Nanobody substitutions against p53 and DNA damage-regulated protein 1

The surface covered by this nanobody on p53 and DNA damage-regulated protein 1 consisted of a helical face and the strands beside it, with a mix of charged and nonpolar side chains. All structures and effects described here were computed, and none was confirmed by experiment.

Target sequence: MDAVVEHLTEVEEAAEDVLTTKQQIVDLDSKRNKNREALNALKTEMADSEKVKVCFGNMFIKFPKSTTREMIEKDQEQLEKEINDLHKELKAKVNHLNEMQGNPELRGYNLSPLSTGEIKAMNSIFKI

Starting nanobody: EVQLVESGGGLVQAGGSLRLSCVASGIDDGDRSLAWYRQPPGNERDWVATIAPFFIGDADSVKGRFTVSRDNAKNTLYLQMNSLEPEDTATYYCWDRKNKIWGQGTLVTVSS

Backbone model:
């Protein structure tokens, strides 16, 4: 029983790590989409030297249209790299979770691998 | 489905003010660019002002006189027009770039 509980705890932790990484990707993808929308909105008749009011928290700072485009383009490059790195991390974490769910020690107890939802349900019962 | 409905247009004397409204339905809060365009009689549609993620921009011809803003709670885009000139006479349109949808327009006539 202690070995099964310990294994299920480790599986639950690995599943949470997968979910955390997925959420990080969702959050960065949301920023990437906002940057894409902003770049598309800069396709206006306004001259490149004209200024736009760029929002920084509670304030606006005026930058030339061209400078604003360059800033967003550079941020977009960084976001693409970060998202790609997180996808690589996610793949590794999913592989790790799959290996833990196929652990031979659990086969001796006639148990099937649990889904993430089933792991959360068992954790609620066992308070782990 | 996104739908844009403009209102607030009318006849106003030169030097006067008007506030245009564009009620947008089906638009998510805060992450969408919306713009005002205007079409003077017999002319092409001209960009007036844009509110987008992270920035606001406006055309030189209206700089300092027009202010674009939005109220996300009401899903409404505004254009505050001050110091109106006869050259501002046009049909004013709301534009959703993401879905490529125009409103029906609201006519503004500025008399001398």
């Amino acid at each position: 029983m202690d070995a099964v509980v310990e294994h299920l705890t480790e599986v639950e932790e690995a599943a949470e790590d997968v979910l955390t990484t997925k959420q990080q990707i969702v959050d960065l993808d949301s920023k990437r989409n906002k940057n894409r929308e902003a770049l598309n909105a800069l396709k206006t008749e306004m001259a490149d030297s004209e200024k736009v009011k760029v929002c920084f928290g509670n304030m606006f700072i005026k930058f030339p249209k061209s400078t604003t485009r360059e800033m967003i383009e550079k941020d977009q490059e960084q976001l693409e790299k970060e998202i790609n790195d997180l996808h690589k991390e996610l793949k590794a974490k999913v592989n790790h979770l799959n290996e833990m769910q196929g652990n031979p020690e659990l086969r001796g107890y006639n148990l099937s691998p649990l889904s993430t939802g089933e792991i959360k349900a068992m954790n609620s019962i066992f308070k782990i | 489905e996104v739908q844009l409905v403009e209102s607030g247009g009318g006849l106003v004397q030169a030097g006067g003010s008007l506030r245009l409204s564009c009620v947008a339905s089906g638009i998510d809060d805060g992450d969408r660019s919306l713009a005002w365009y205007r079409q003077p009689p017999g002319n092409e549609r001209d960009w007036v002002a844009t509110i987008a993620p992270f920035f606001i921009g406006d055309a030189d011809s209206v700089k300092g006189r027009f202010t674009v803003s939005r109220d996300n709670a009401k899903n409404t885009l505004y254009l505050q027009m001050n110091s109106l000139e006869p050259e501002d006479t046009a049909t004013y349109y709301c534009w959703d770039r993401k879905n490529k949808i125009w409103g029906q327009g609201t006519l503004v006539t500025v008399s001398s």

Residues are numbered sequentially along each chain, without an antibody numbering scheme, and every substitution is in the binder. In the starting model, CDR2 lay along a target strand, with binder F54 and I56 making backbone hydrogen bonds to target C55 and K53, respectively. Between them, F55 sat against a nonpolar patch of helix and strand, while CDR1 and CDR3 met the helix around target K34, E37 and N40.

1. D31N/F55Y was predicted to weaken binding greatly relative to the start. Binder D31 in CDR1 had rested against target K34, and F55 against target A38, A41, L42, V52 and V54. The variant could not be placed reliably. Losing a negative charge beside a lysine and pushing a hydroxyl into a nonpolar patch were both plausible costs.

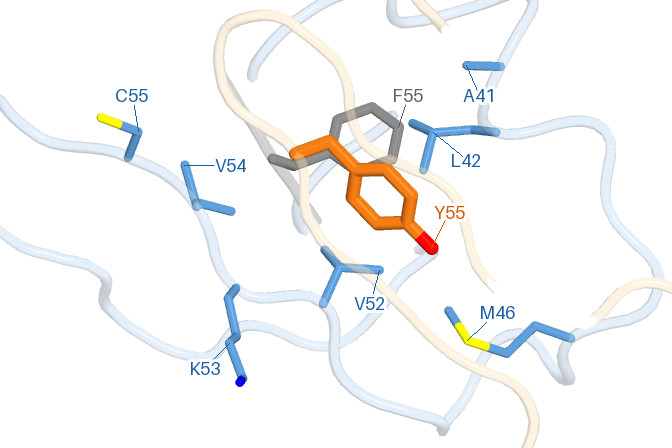
F55Y is shown on the earlier design's pose, with the old side chain gray, the new one orange, and target residues including A41, L42, V52 and V54 blue. The close-ups each come from a single predicted structure, whose polar contacts are dashed; the text follows the consensus of the predictions, so the two can differ.

2. R97F left predicted binding about the same. In CDR3, the arginine's hydrogen bond to the backbone of target N40 gave way to ring contacts with target N40, A41 and T44. Binder S33 and K98 gained contacts with target E37, while framework K63 lost its salt bridge to target E50. These changes may have cancelled out, and the start remained the running best.

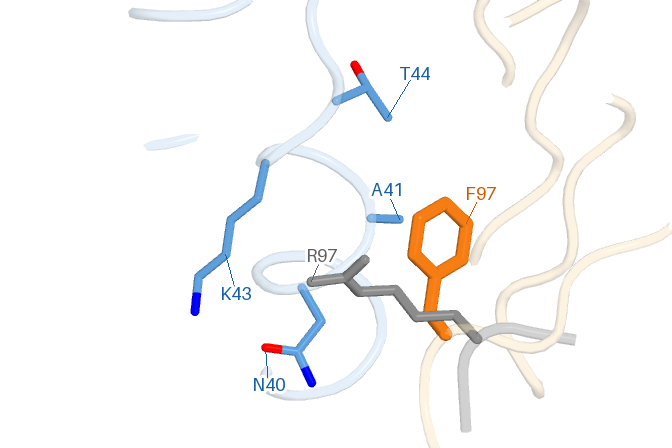
R97F is shown beside target N40, A41, K43 and T44.

3. For P53I/F54Y/R97K, the predicted effect was negative. Binder P53 had touched target E37, F54 had lain against target K34 and N35, and R97 had bonded to target N40. Removing the proline could have loosened CDR2, but no dependable pose emerged to show which substitution mattered.

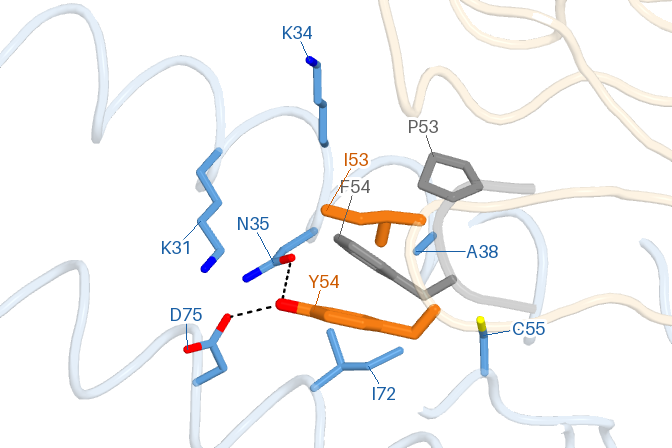
F54Y and P53I appear with target K34, N35, A38, C55 and I72.

4. F54I/K98R was predicted to strengthen binding and became the running best. Binder I54 kept the backbone bond to target C55, but its side chain met target I72 instead of K34 and N35. In CDR3, K98 had only grazed target E37, whereas R98 formed a salt bridge with it. Either the branched side chain's fit or the new charge pair could have outweighed the lost bridge from binder K63 to target E50.

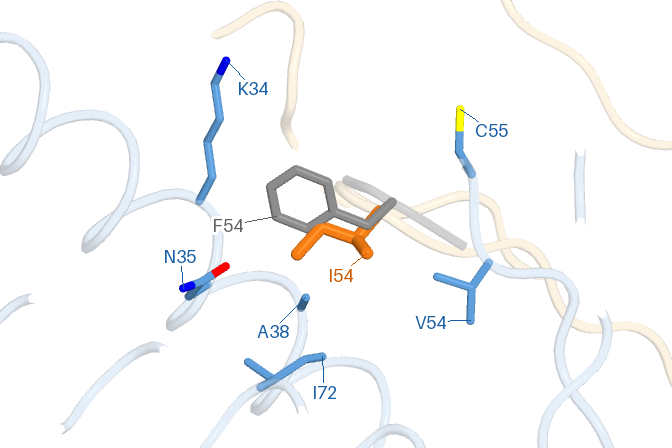
F54I is drawn among target K34, N35, C55 and I72.

5. F55I had a positive predicted effect and was carried forward. The isoleucine retained target A38, L42 and V54, gave up A41 and V52, and reached M46. Binder Y37, T50 and R97 also gained contacts with target E45, M46 and A41, respectively, and binder D60 no longer sat near the like-charged target E50. The smaller side chain seemed to let the surrounding binder surface settle against the helix.

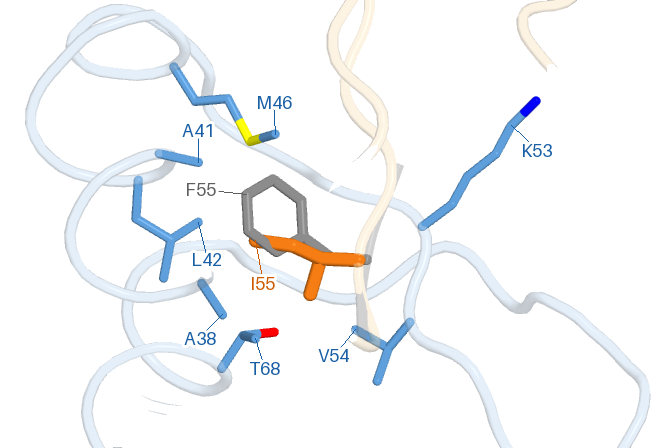
F55I is shown with target A38, A41, L42, M46 and V54.

6. With A52S, predicted binding was essentially unchanged, and the substitution was not kept. This CDR2 position made only glancing contact, with target A38 and A41 as alanine and with target F60 as serine. Binder I54 picked up target K34 and N35, perhaps offsetting contacts lost at target E37 and E45.

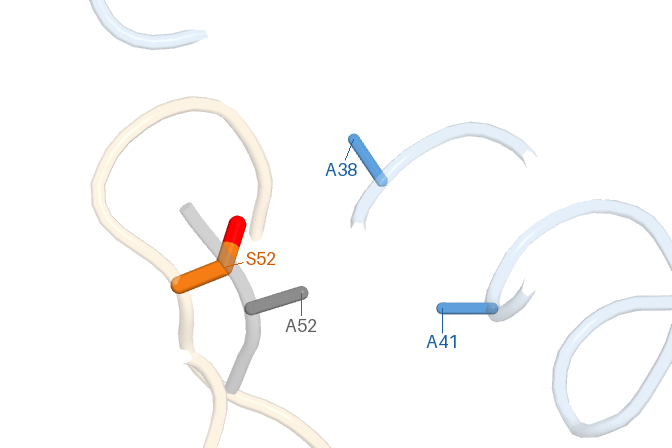
A52S appears next to target A38 and A41.

7. The predicted effect of I55D was strongly negative. Binder I55 had nestled among target A38, L42, M46 and V54, and the aspartate variant had no reliable placement. A carboxylate there would have to shed water without finding a charged partner, a likely reason for so large a loss.

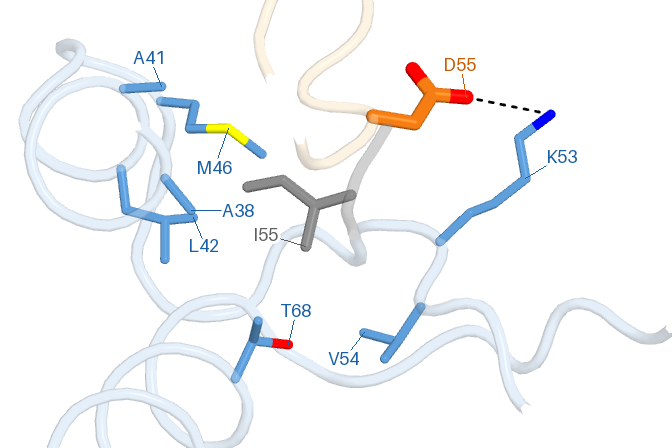
I55D is drawn with target A38, L42, M46 and V54.

8. G30L/A52S/R97Q was predicted to strengthen binding, and all three substitutions entered the running best. Binder Q97 gave up the arginine's salt bridges to target E37 and E45, but kept the bond to the E37 backbone and added a hydrogen bond to target N40. Framework Y37 and W47 gained hydrogen bonds to target E45, possibly because the arginine had released it. Binder position 30 had no persistent contact before or after, and S52 remained peripheral. Since A52S alone had been neutral, R97Q was the most plausible contributor, though it was not isolated.

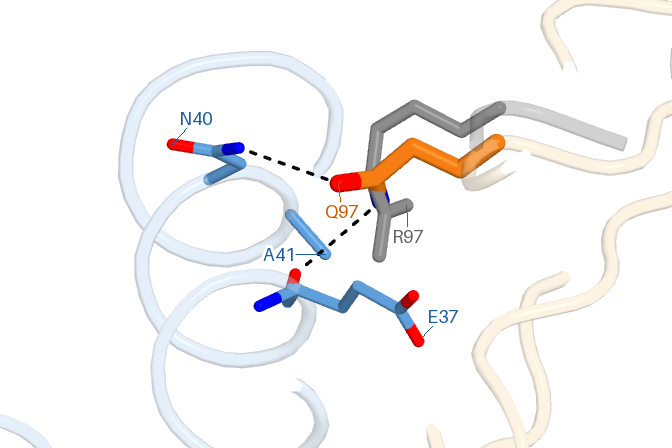
R97Q is shown in an overlay with target E37, N40 and A41.

9. S33L/S52L was predicted to weaken binding sharply. Binder S33 in CDR1 had lain against target E37 and bonded to it through the backbone, while S52 had skimmed target A38 and F60. The nanobody now adopted a different pose, with L33 on target V5 and L52 on target E12. The original arrangement probably lacked room for one or both leucines.

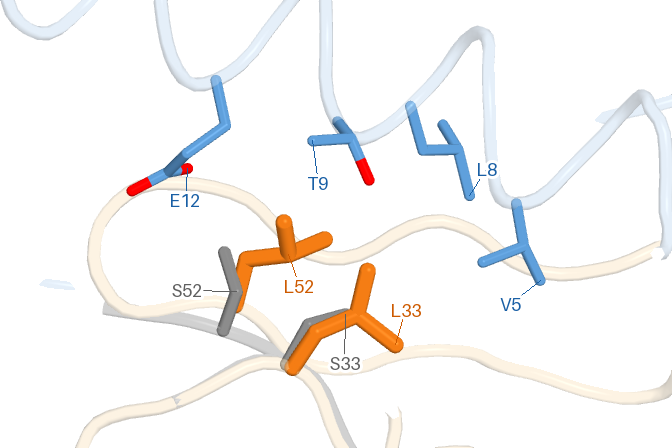
S52L and S33L are shown in an overlay with target V5, L8, T9 and E12.

10. I55M/R98Y had a large negative predicted effect. Methionine touched the same target residues as isoleucine, A38, L42 and M46, but Y98 lost the salt bridge to target E37 and hardly reached that residue. Binder W47 also lost its bond to target E45, and I54 came away from target K34 and N35. The missing charge and a shift in CDR2 may both have contributed.

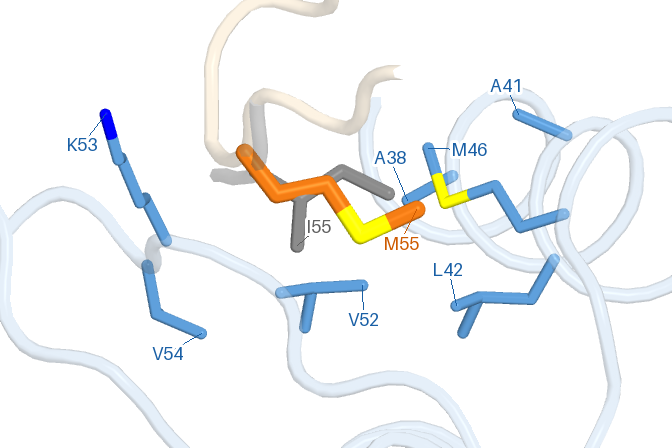
I55M appears among target A38, L42, M46 and V54.

11. A35K/P53V/R98Q was expected to weaken binding. Binder K35 reached the backbone of target N40 and K43, where alanine had merely brushed target E45, and V53 stayed against target K34 as proline had. Binder Q98 traded the salt bridge with target E37 for a hydrogen bond to N40. Binder D31 also lost its bridge to target K34, while D29 paired with target R36 but came close to the like-charged E37. The new polar contacts apparently did not repay those lost.

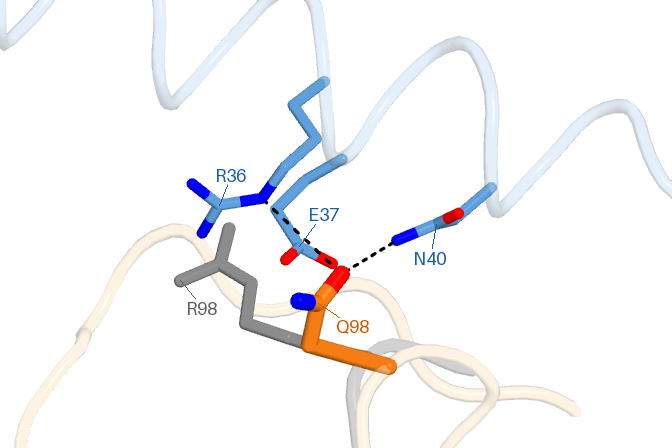
R98Q is shown in an overlay with target R36, E37 and N40.

12. For P53E/R98Y, the predicted effect was negative. Binder E53 turned the proline's contact with target K34 into a salt bridge, while Y98 lay against target E37 without pairing with its charge. As in steps 10 and 11, the result suggested that R98 was valuable, although losing the rigid proline could also have mattered.

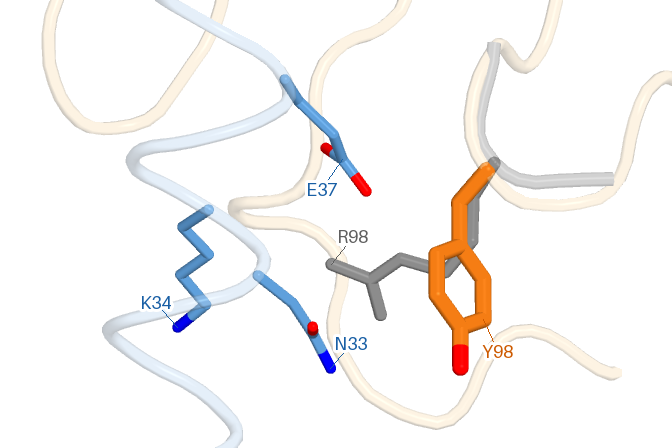
R98Y is drawn beside target N33, K34 and E37.

13. D31Y/I56D was predicted to weaken binding substantially. Binder Y31 spread over target S30, N33 and K34 but forfeited the aspartate's salt bridge to K34. Binder D56 preserved the backbone bond to target K53 while losing the isoleucine's side-chain contacts with target K53 and F60. Strand pairing alone seemed insufficient once that nonpolar cover and the charge pair were gone.

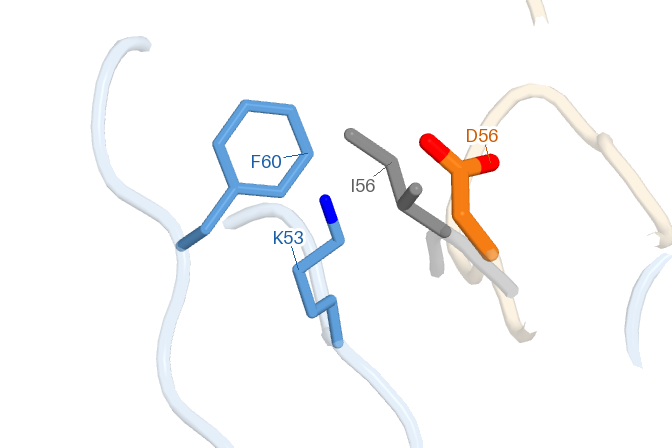
I56D appears with target K53 and F60.

14. R32H/I54T had a negative predicted effect. Binder position 32 stayed at the fringe of target E37 with either side chain. T54 held on to target C55 and I72 but lost target K34, N35 and A38, all of which I54 touched in the running best. Binder Q97 also lost its bond to the backbone of target E37. The contacts pointed to the smaller, more polar threonine, without excluding a cost from the histidine.

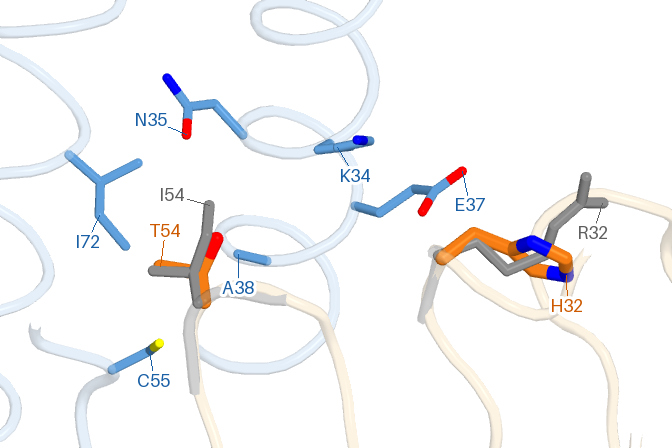
I54T and R32H are shown with target K34, N35, E37, A38 and I72.

15. D31N/Q97N/N99S was predicted to weaken binding. Binder N31 still touched target K34 but could not form a salt bridge. N97 moved from target E37 and N40 to T44 and E45, and the framework's hydrogen bonds around E45 were rearranged. Binder position 99 made no lasting contact in either form, so the other substitutions were likelier causes.

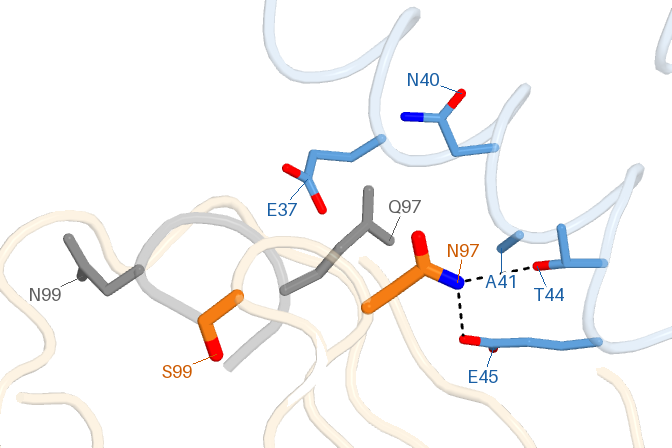
Q97N and N99S are drawn with target E37, N40, T44 and E45.

16. The predicted effect of Q97N alone was negative. The asparagine kept the hydrogen bond to the backbone of target E37, but no longer lay against that residue or bonded to target N40. It carries the same amide as glutamine on a chain one carbon shorter, which suggested that reach mattered here.

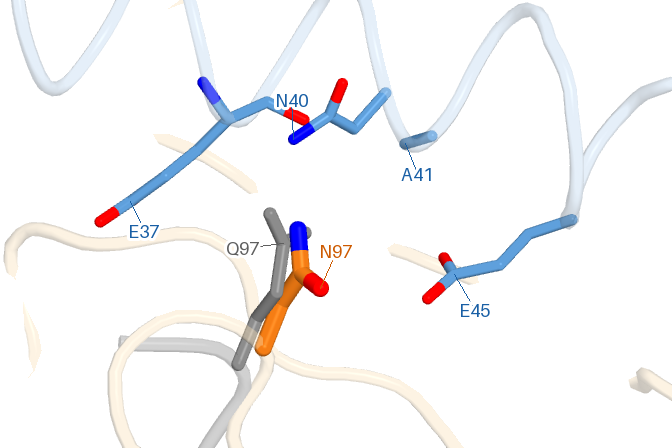
Q97N appears beside target E37, N40, A41 and E45.

17. A35Y/I55W/I56E was predicted to weaken binding by a wide margin. Binder Y35 gained contact with target A41, and W55 spread across the nonpolar patch but lost target M46. E56 formed a salt bridge with target K53 in place of the isoleucine's packing against K53 and F60. Framework Y37 and W47 lost contacts with target E45, and binder D60 again approached target E50. Added bulk may have unseated the framework, and the new charge pair did not rescue the combination.

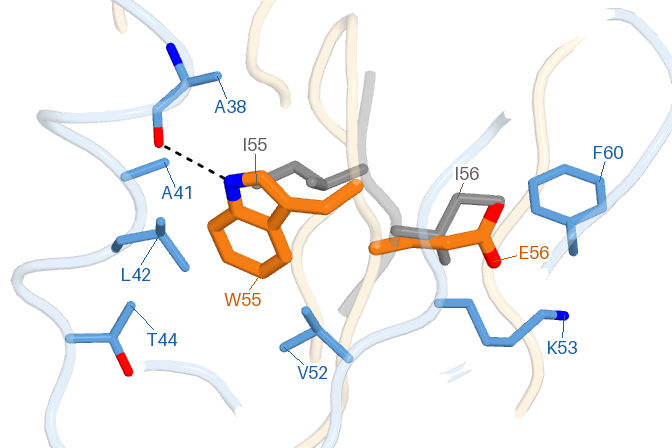
I55W and I56E are shown among target A38, A41, L42, V52, K53 and F60.

18. S33N/I54M/I55F had a negative predicted effect. Binder N33 bonded to the backbone of target K34, whereas serine had bonded to target E37. M54 kept target C55 and I72 but lost K34, N35 and A38, and F55 added target V52 and I72 to the isoleucine's contacts. Step 5 had favored isoleucine over phenylalanine at this position, so the ring may have shared responsibility despite its broader contact.

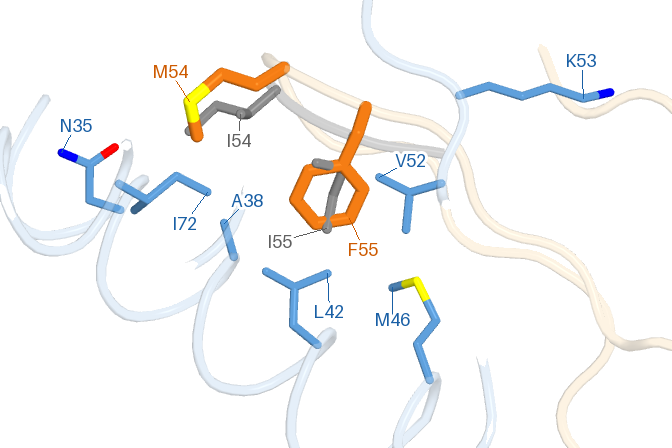
I55F and I54M are drawn with target N35, A38, L42, M46, V52 and I72.

The best design overall came from step 8. It carried G30L/A52S/F54I/F55I/R97Q/K98R, had a confidently modelled interface, and was predicted to bind far more strongly than the start.

Final nanobody: EVQLVESGGGLVQAGGSLRLSCVASGIDDLDRSLAWYRQPPGNERDWVATISPIIIGDADSVKGRFTVSRDNAKNTLYLQMNSLEPEDTATYYCWDQRNKIWGQGTLVTVSS

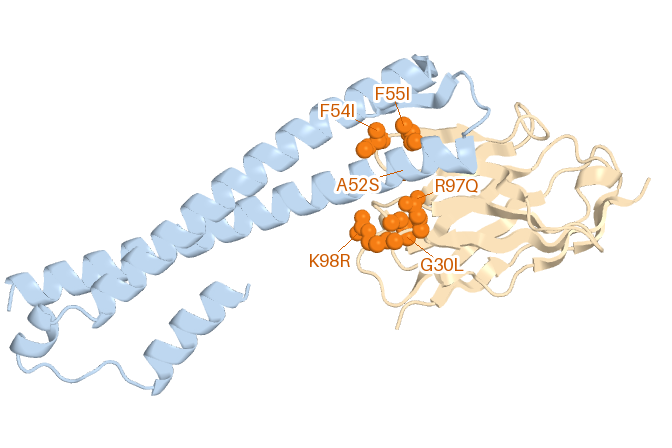
The whole final complex is shown with the target pale blue, the binder pale orange, and side chains that differ from the start as orange spheres.

Against this target, the predictions favored a CDR2 that paired its backbone with target K53 and C55 and presented isoleucines at binder positions 54 to 56. I54 spanned target K34, N35, A38 and I72, I55 fitted against target A38, L42 and M46, and I56 covered target K53 and F60. The evidence was clearest at binder position 55, where single substitutions placed isoleucine above phenylalanine and far above aspartate.

Around that core, the predictions favored matched polar partners: binder D31 for target K34, R98 for target E37, and glutamine rather than asparagine at position 97 for target E37 and N40. Binder Y37, W47 and T50 supplied hydrogen bonds to target E45. The combinations to avoid were those that removed the charge at binder position 31 or 98, put leucines at the small positions 33 and 52, or brought polar, acidic or bulkier side chains into positions 54 to 56.